Student: What is the target, and where does the binder sit?

Tutor: It is a GST N-terminal domain-containing protein from Triparma. The site spans several loops, parts of nearby helices and a tryptophan-rich tail. All structures and outcomes here are computed, with nothing measured at the bench.

Student: The target sequence is MRITLYTHPMCPFAQKAAIALNYAFPDYTSQTVNLYSSSGPFPKSKLREVESNYGLTPKGYIPVLLHEVEGSDPVCLQESDDILDYIVSLDESLKPSNLANHNTVRRAVKALPTNTNKPDSLLTTLDGVCSTSAFLGGDSFSTTDCIALPFLQRIKETHSLEGFDRLNEYYSKVEGEEYYKKSCSSEWWWWW

The starting 64-residue minibinder is MDEELIKKLVKEALENLEEIKGMNPRELWKWIYKDFFDYPFKSQREEYDFFVKFMERLKEELKK

In silico complex, binder last:
């Protein structure tokens, strides 16, 4: 089988899927899509061709996941949350064990802008969740962490986490993990 | 989308090319953030789309 993620280093929505794949299927194929120009090596129009070939509305939005299994119809998915649910169907260890915490985190992330003037509500929510479980979705790493970490990364680049002691302890634990680190940096030229 | 703000930010980036030329897009976003930290984005999608549009316009000007 082969998994391809159509992605871009700047996209926090694609990063959710990248973190999950780095954890569960680290040999997946990553294909960068040019977000800023139609003249690059993999423009949005090329992503639309992929989407069309697999029967999807050709939006040209990342992330897109393509899962090919020899002898089976391929699965091609749009939308980061649907992609995460699919990855859980392939590796149930990523399923959150605390659904209440999962839903709380998901709603808080969806409601608040990253890298803007209002991170405190999200940070307070995440800090509170960290007081009740070792990871954001329960006792072990799950898709709940995948949903929150891209945005927490971006907030931390421009805001202090001072005063959110439980969240800081959580982040200190995760920031050194390869599945997260691989999703956080990419050498790439900003002209793309 | 606030086209006037995008025009202003692109102009500022063009006027400061020496300072920003070596930055990756995340570094550039942090640098330009100083001019819109009070902007009332309603969602992370809106903020992300705004940055993508800013980058698109900046690249168009740099091709000239």
């Amino acid at each position: 089988m082969r998994i391809t993620l159509y992605t871009h280093p700047m996209c926090p929505f694609a990063q959710k899927a990248a973190i999950a794949l780095n954890y569960a299927f680290p040999d997946y194929t990553s294909q960068t899509v040019n977000l800023y120009s139609s003249s690059g090596p993999f423009p949005k129009s090329k992503l639309r061709e992929v989407e069309s070939n697999y029967g999807l509305t050709p939006k040209g939005y990342i992330p897109v996941l393509l899962h090919e299994v020899e002898g089976s119809d391929p699965v091609c998915l749009q939308e980061s949350d649907d992609i995460l649910d699919y990855i859980v169907s392939l590796d149930e260890s990523l399923k959150p064990s605390n659904l209440a915490n999962h839903n709380t985190v998901r709603r808080a992330v969806k409601a608040l802008p990253t890298n803007t003037n209002k991170p405190d509500s999200l940070l307070t929510t995440l800090d509170g969740v960290c007081s009740t479980s070792a990871f954001l979705g329960g006792d072990s790493f799950s898709t709940t962490d995948c949903i929150a970490l891209p945005f927490l990364q971006r907030i931390k680049e421009t805001h202090s986490l001072e005063g959110f002691d439980r969240l800081n302890e959580y982040y200190s634990k995760v920031e050194g993990e390869e599945y997260y680190k691989k999703s956080c940096s990419s050498e790439w030229w900003w002209w793309w | 989308m606030d086209e006037e703000l995008i025009k202003k930010l692109v102009k500022e980036a063009l006027e400061n090319l020496e300072e920003i030329k070596g930055m990756n897009p995340r570094e550039l976003w942090k640098w330009i953030y100083k001019d819109f930290f009070d902007y009332p984005f309603k969602s992370q999608r809106e903020e992300y789309d705004f940055f993508v549009k800013f980058m698109e316009r900046l690249k168009e000007e740099l091709k000239k």

The first round swaps binder Asn24 to Lys and Tyr48 to Phe. What happens?

Tutor: Asn24, in a loop, grazes target Trp190, while Tyr48, in helix 3, rests on target Cys11, Pro12 and Phe13. The pair is predicted to be helpful and becomes the current lead. Lys24 only skims the tail, but Phe48 adds target Met10 and Leu35. Losing the hydroxyl may suit this greasy patch, though neither swap is tested alone.

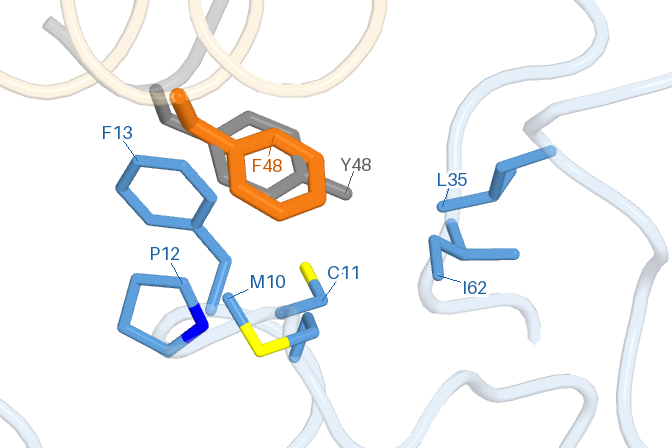
Tyr48 to Phe near target Met10 to Phe13 and Leu35, with the old side chain gray, the new orange and the target blue. The close-ups each come from a single predicted structure, whose polar contacts are dashed; the text goes by what most predictions agree on, which may be fewer bonds.

Student: What about Lys21 to Tyr with Lys59 to Leu?

Tutor: Lys21, in helix 1, brushes the tail; Lys59, in helix 3, touches target Tyr36 and hydrogen-bonds to the tail's backbone. The result is predicted to be neutral, so the lead stands. Tyr21 finds no lasting partner, and Leu59 meets target Tyr36 and Trp191, perhaps offsetting the lost bond.

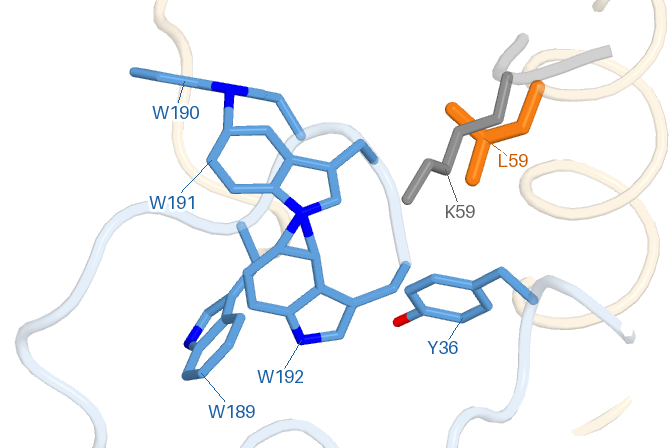
Lys59 to Leu beside target Tyr36 and Trp189 to Trp192.

Student: And Gly22 to Lys with Pro25 to Asp?

Tutor: Gly22 hardly reaches target Trp188, and Pro25, in helix 2, lies against target Met10. The calculation favors this pair, and both swaps carry forward. Lys22 makes little contact, whereas Asp25 hydrogen-bonds to target Tyr36 and the Trp188 backbone. Unlike proline, aspartate offers a backbone NH and a carboxylate, which plausibly help secure the tail.

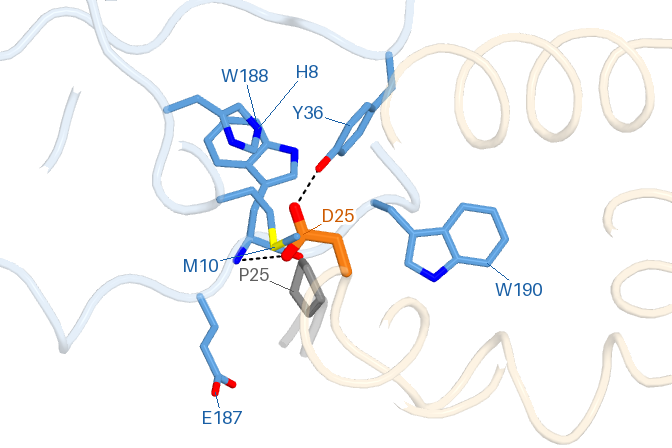
Pro25 to Asp among target Met10, Tyr36, Glu187 and Trp188.

Student: How do Ile20 to Val and Arg26 to Trp fare?

Tutor: Ile20 contacts target Trp190; Arg26 touches target Met10 and Arg154 and forms a salt bridge with Glu157. The swaps are predicted to be harmless, but are not kept. Val20 meets target Trp189, while Trp26 covers arginine's partners plus Ser186. Added packing and less repulsion from Arg154 may repay the lost bridge.

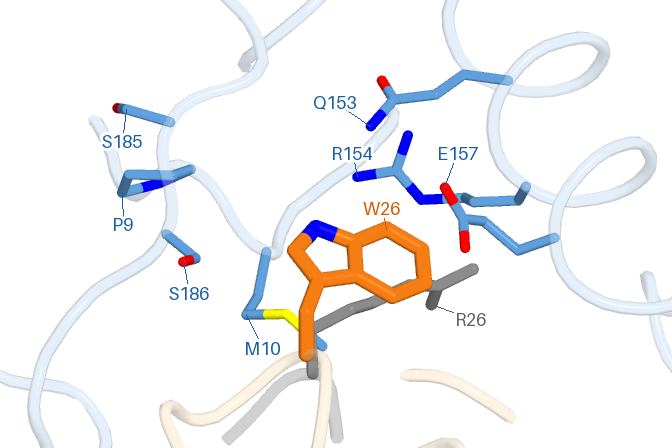
Arg26 to Trp near target Met10, Arg154, Glu157 and Ser186.

Student: Suppose Ile20 to Val comes with Lys24 to Arg?

Tutor: Ile20 sits on target Trp190, and Lys24 along Glu187 to Trp189. In silico this roughly ties the current lead, which stays. Val20 retains Trp190 and Arg24 still lines the tail, as might be expected of conservative swaps.

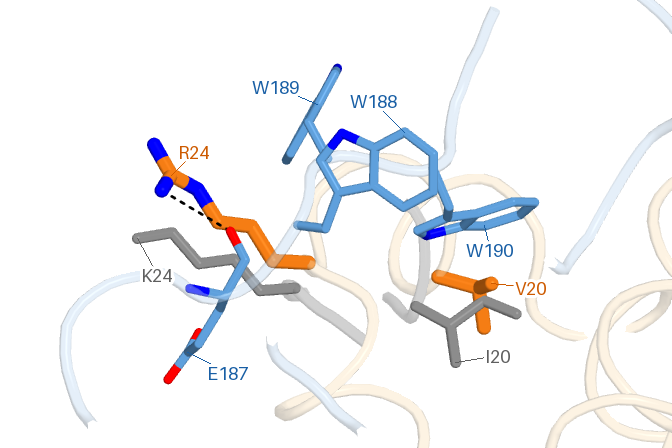
Lys24 to Arg and Ile20 to Val along target Glu187 to Trp190.

Student: What of Ile20 to Met with Phe48 to Ile?

Tutor: Ile20 touches target Trp190, and Phe48 covers the patch around target Pro12. This round is predicted to be severely deleterious. No reliable placement emerges, so the new contacts are unknown. A branched side chain may replace the flat ring poorly, but Met20 could share the blame.

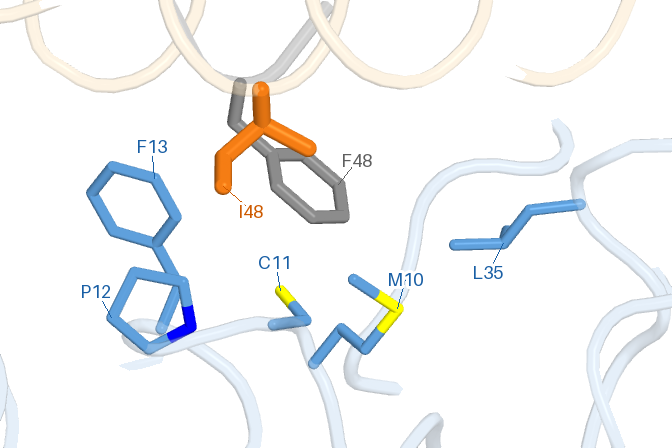
Phe48 to Ile with target Met10 to Phe13 and Leu35.

Student: And Met55 to Tyr with Leu58 to Met?

Tutor: Both helix 3 residues lean on target Trp190, and Met55 also on Tyr36. The variant underperforms in silico. Those contacts persist and Tyr55 adds target Met10, so they do not explain the decline.

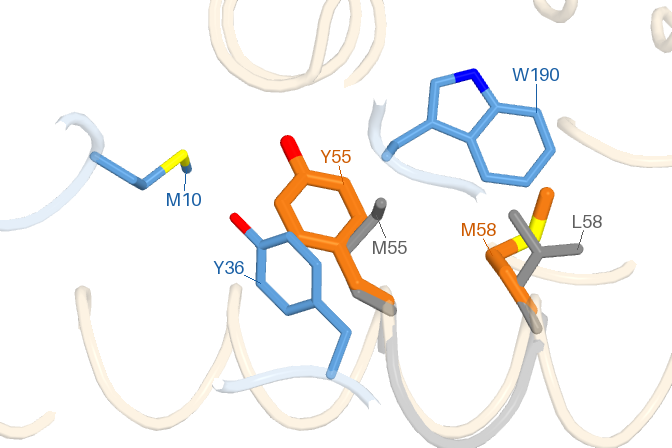
Met55 to Tyr and Leu58 to Met beside target Met10, Tyr36 and Trp190.

Student: What comes of Asp25 to Pro with Arg26 to Glu?

Tutor: Asp25 bonds to target Tyr36 and Trp188, while Arg26 pairs with target Glu157. The calculation strongly disfavors the change. Pro25 loses those hydrogen bonds, and Glu26 puts a negative charge beside Glu157; both probably contribute.

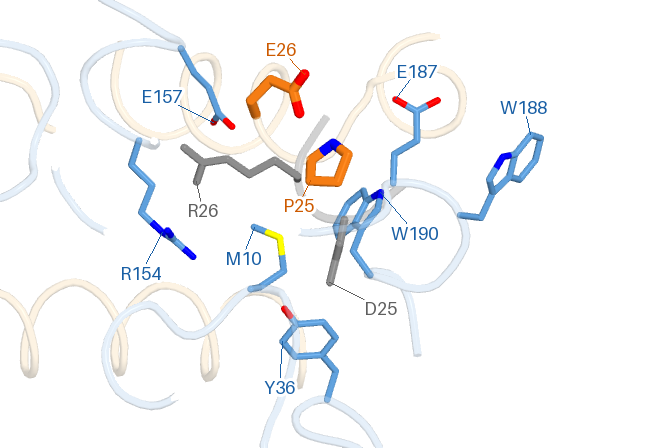
Asp25 to Pro and Arg26 to Glu near target Tyr36, Glu157 and Trp188.

Student: How about Glu47 to Asn with Met55 to Val?

Tutor: Glu47, in helix 3, touches target Thr114 and bonds to the Asn115 backbone; Met55 spans target Tyr36 and Trp190. The pair is predicted to be very harmful. The binder shifts, Asn47 bonds to Thr114, Val55 loses Trp190, and binder Lys24 leaves the tail. Valine may be too short to span both rings.

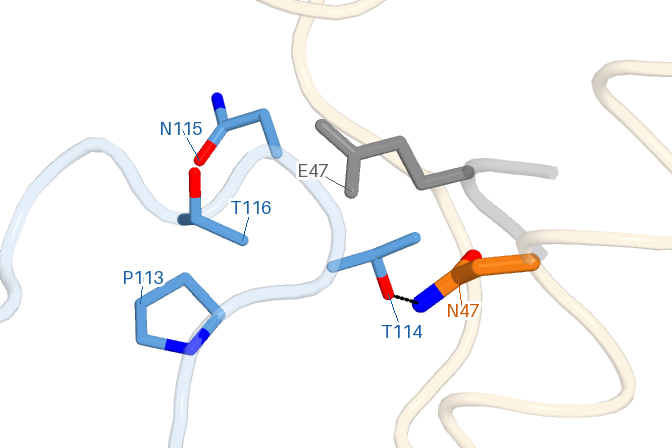
Glu47 to Asn beside target Pro113 to Thr116.

Student: And Lys22 to Leu with Lys30 to Leu?

Tutor: Lys22 grazes target Trp189, and Lys30, in helix 2, forms a salt bridge with target Glu157. The predicted effect is neutral, leaving the lead unchanged. Neither leucine makes much contact, suggesting that this bridge is dispensable.

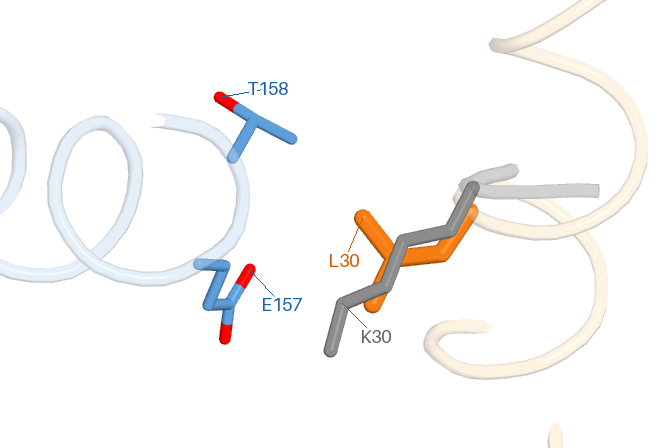
Lys30 to Leu near target Glu157 and Thr158.

Student: What do Lys42 to Ser and Lys59 to Val do?

Tutor: Lys42, in a loop, brushes target Pro113; Lys59 touches target Tyr36 and Trp190 and bonds to the tail's backbone. This design outperforms in silico and becomes the current lead. Ser42 stays peripheral, Val59 meets target Trp189, and binder Lys21 and Met23 gain backbone bonds to the tail. Compact valine may let the tail settle differently, though its effect is not isolated, and the round with leucine here showed no gain.

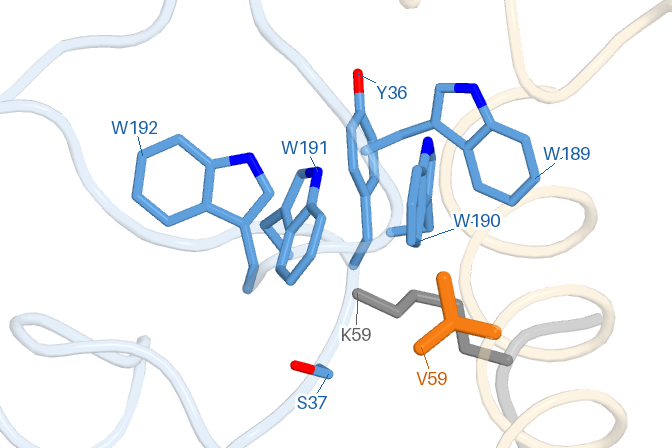
Lys59 to Val beside target Tyr36 and Trp189 to Trp192.

Student: Then Asp25 to Arg with Phe37 to His?

Tutor: Asp25 now bonds to target Tyr36 and the Glu187 backbone, while loop residue Phe37 skims target Thr116. The pair is disfavored by the calculation. His37 has no stable contact, and Arg25 pairs with target Glu157, close to positive Arg154. The binder shifts and sheds tail contacts, which probably outweighs the new bridge.

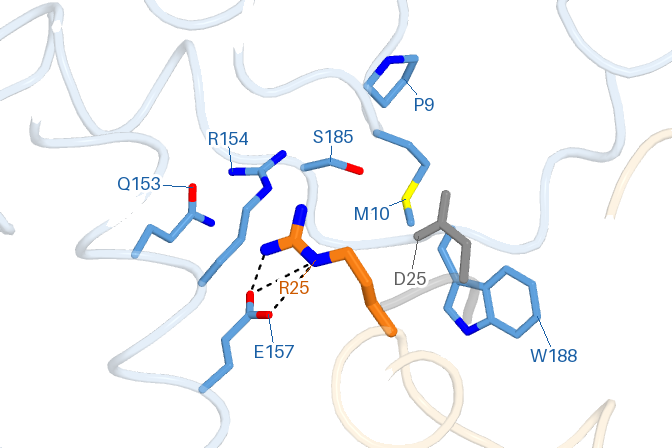
Asp25 to Arg near target Met10, Arg154 and Glu157, with the old binder overlaid on the new pose.

Student: What about Lys21 to Asp with Lys63 to Val?

Tutor: Lys21 holds target Trp190 through packing and a backbone bond; Lys63, in helix 3, hydrogen-bonds to target Ser39. Together the swaps are predicted to be harmful. Asp21 scarcely reaches the tail and Val63 loses Ser39, so either loss could matter.

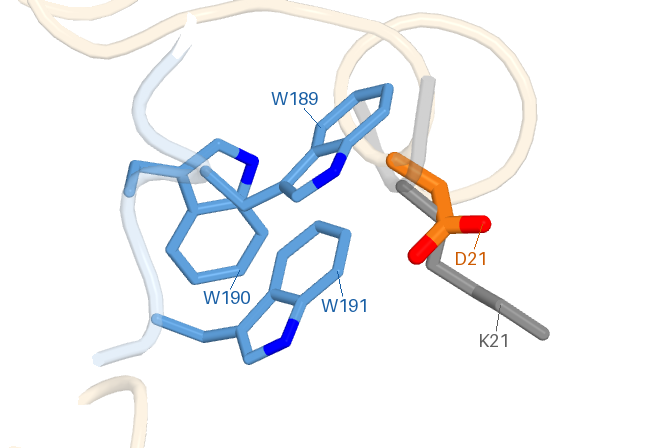
Lys21 to Asp beside target Trp189 to Trp191.

Student: And Asp25 to Arg with Arg26 to Thr?

Tutor: Asp25 links target Tyr36 and Glu187, and Arg26 engages target Pro9, Met10 and Glu157. In silico, the variant underperforms. Both new residues bond to Glu157, but the binder moves and tail contacts disappear. As before, arginine at 25 seems to trade away the hold on the tail.

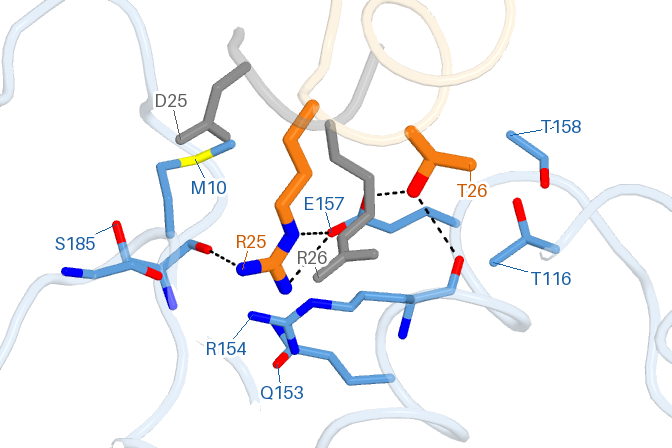
Asp25 to Arg and Arg26 to Thr near target Arg154, Glu157 and Thr158, with the old binder overlaid on the new pose.

Student: How does Lys21 to Gln with Leu58 to Ile compare?

Tutor: Lys21 rests on target Trp190, and Leu58 on Trp189. The calculation disfavors this round. Both replacements touch Trp190, while binder positions 58 and 59 lose Trp189, hinting that side-chain shape matters around that ring.

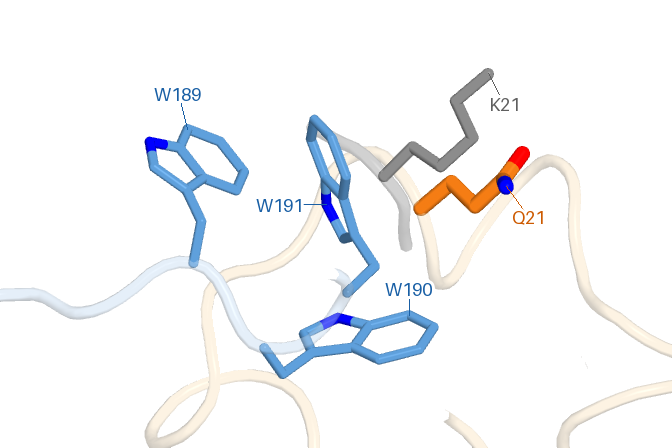
Lys21 to Gln beside target Trp189 to Trp191.

Student: And Ile20 to Val with Trp29 to Leu?

Tutor: Ile20 contacts target Trp189, and Trp29, in helix 2, target Met10. The pair is predicted to be deleterious. Val20 moves to target Trp190, Leu29 keeps Met10, and some hydrogen bonds to the tail vanish. Since Val20 appeared in two neutral rounds, the smaller residue at 29 is the likelier cause, although the lead has since changed.

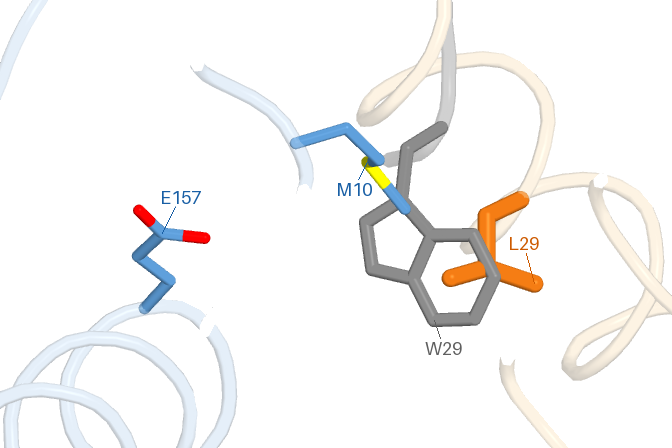
Trp29 to Leu near target Met10 and Glu157.

Student: Which design comes out best overall?

Tutor: The one carrying Lys22, Lys24, Asp25, Ser42, Phe48 and Val59, which far outperforms the start in silico and has a confidently predicted interface. Its sequence is MDEELIKKLVKEALENLEEIKKMKDRELWKWIYKDFFDYPFSSQREEFDFFVKFMERLVEELKK

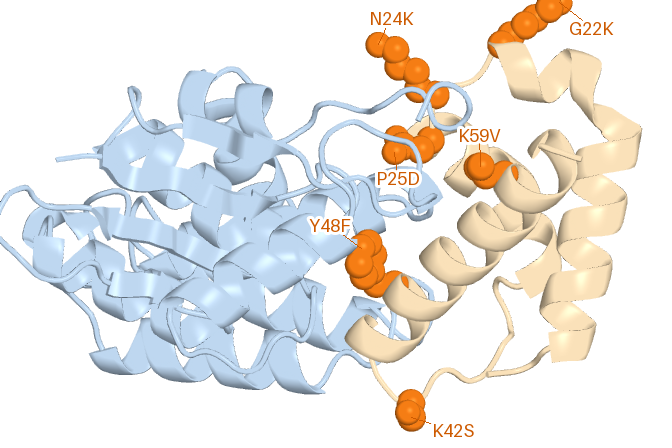
The final complex, with the target pale blue, the binder pale orange and the changed side chains as orange spheres.

Student: So what does this target want from a binder?

Tutor: The predictions favor hydrophobic packing combined with hydrogen bonds to the tail. They favor phenylalanine at binder position 48, against target Met10, Cys11, Pro12 and Leu35, and probably a large ring at 29. At 25 they prefer aspartate, linking target Tyr36 to the tail's backbone. Nonpolar binder residues Ile20, Leu28, Met55, Leu58, Val59 and Leu62 surround target Trp189, while binder Lys21 lies against target Trp190.

Binder positions 22, 26 and 30 appear more tolerant. The calculation disfavors designs with proline or arginine at 25, glutamate at 26, isoleucine at 48, valine or tyrosine at 55, or aspartate or glutamine at 21. Because the swaps come in pairs, each single-position preference remains an inference.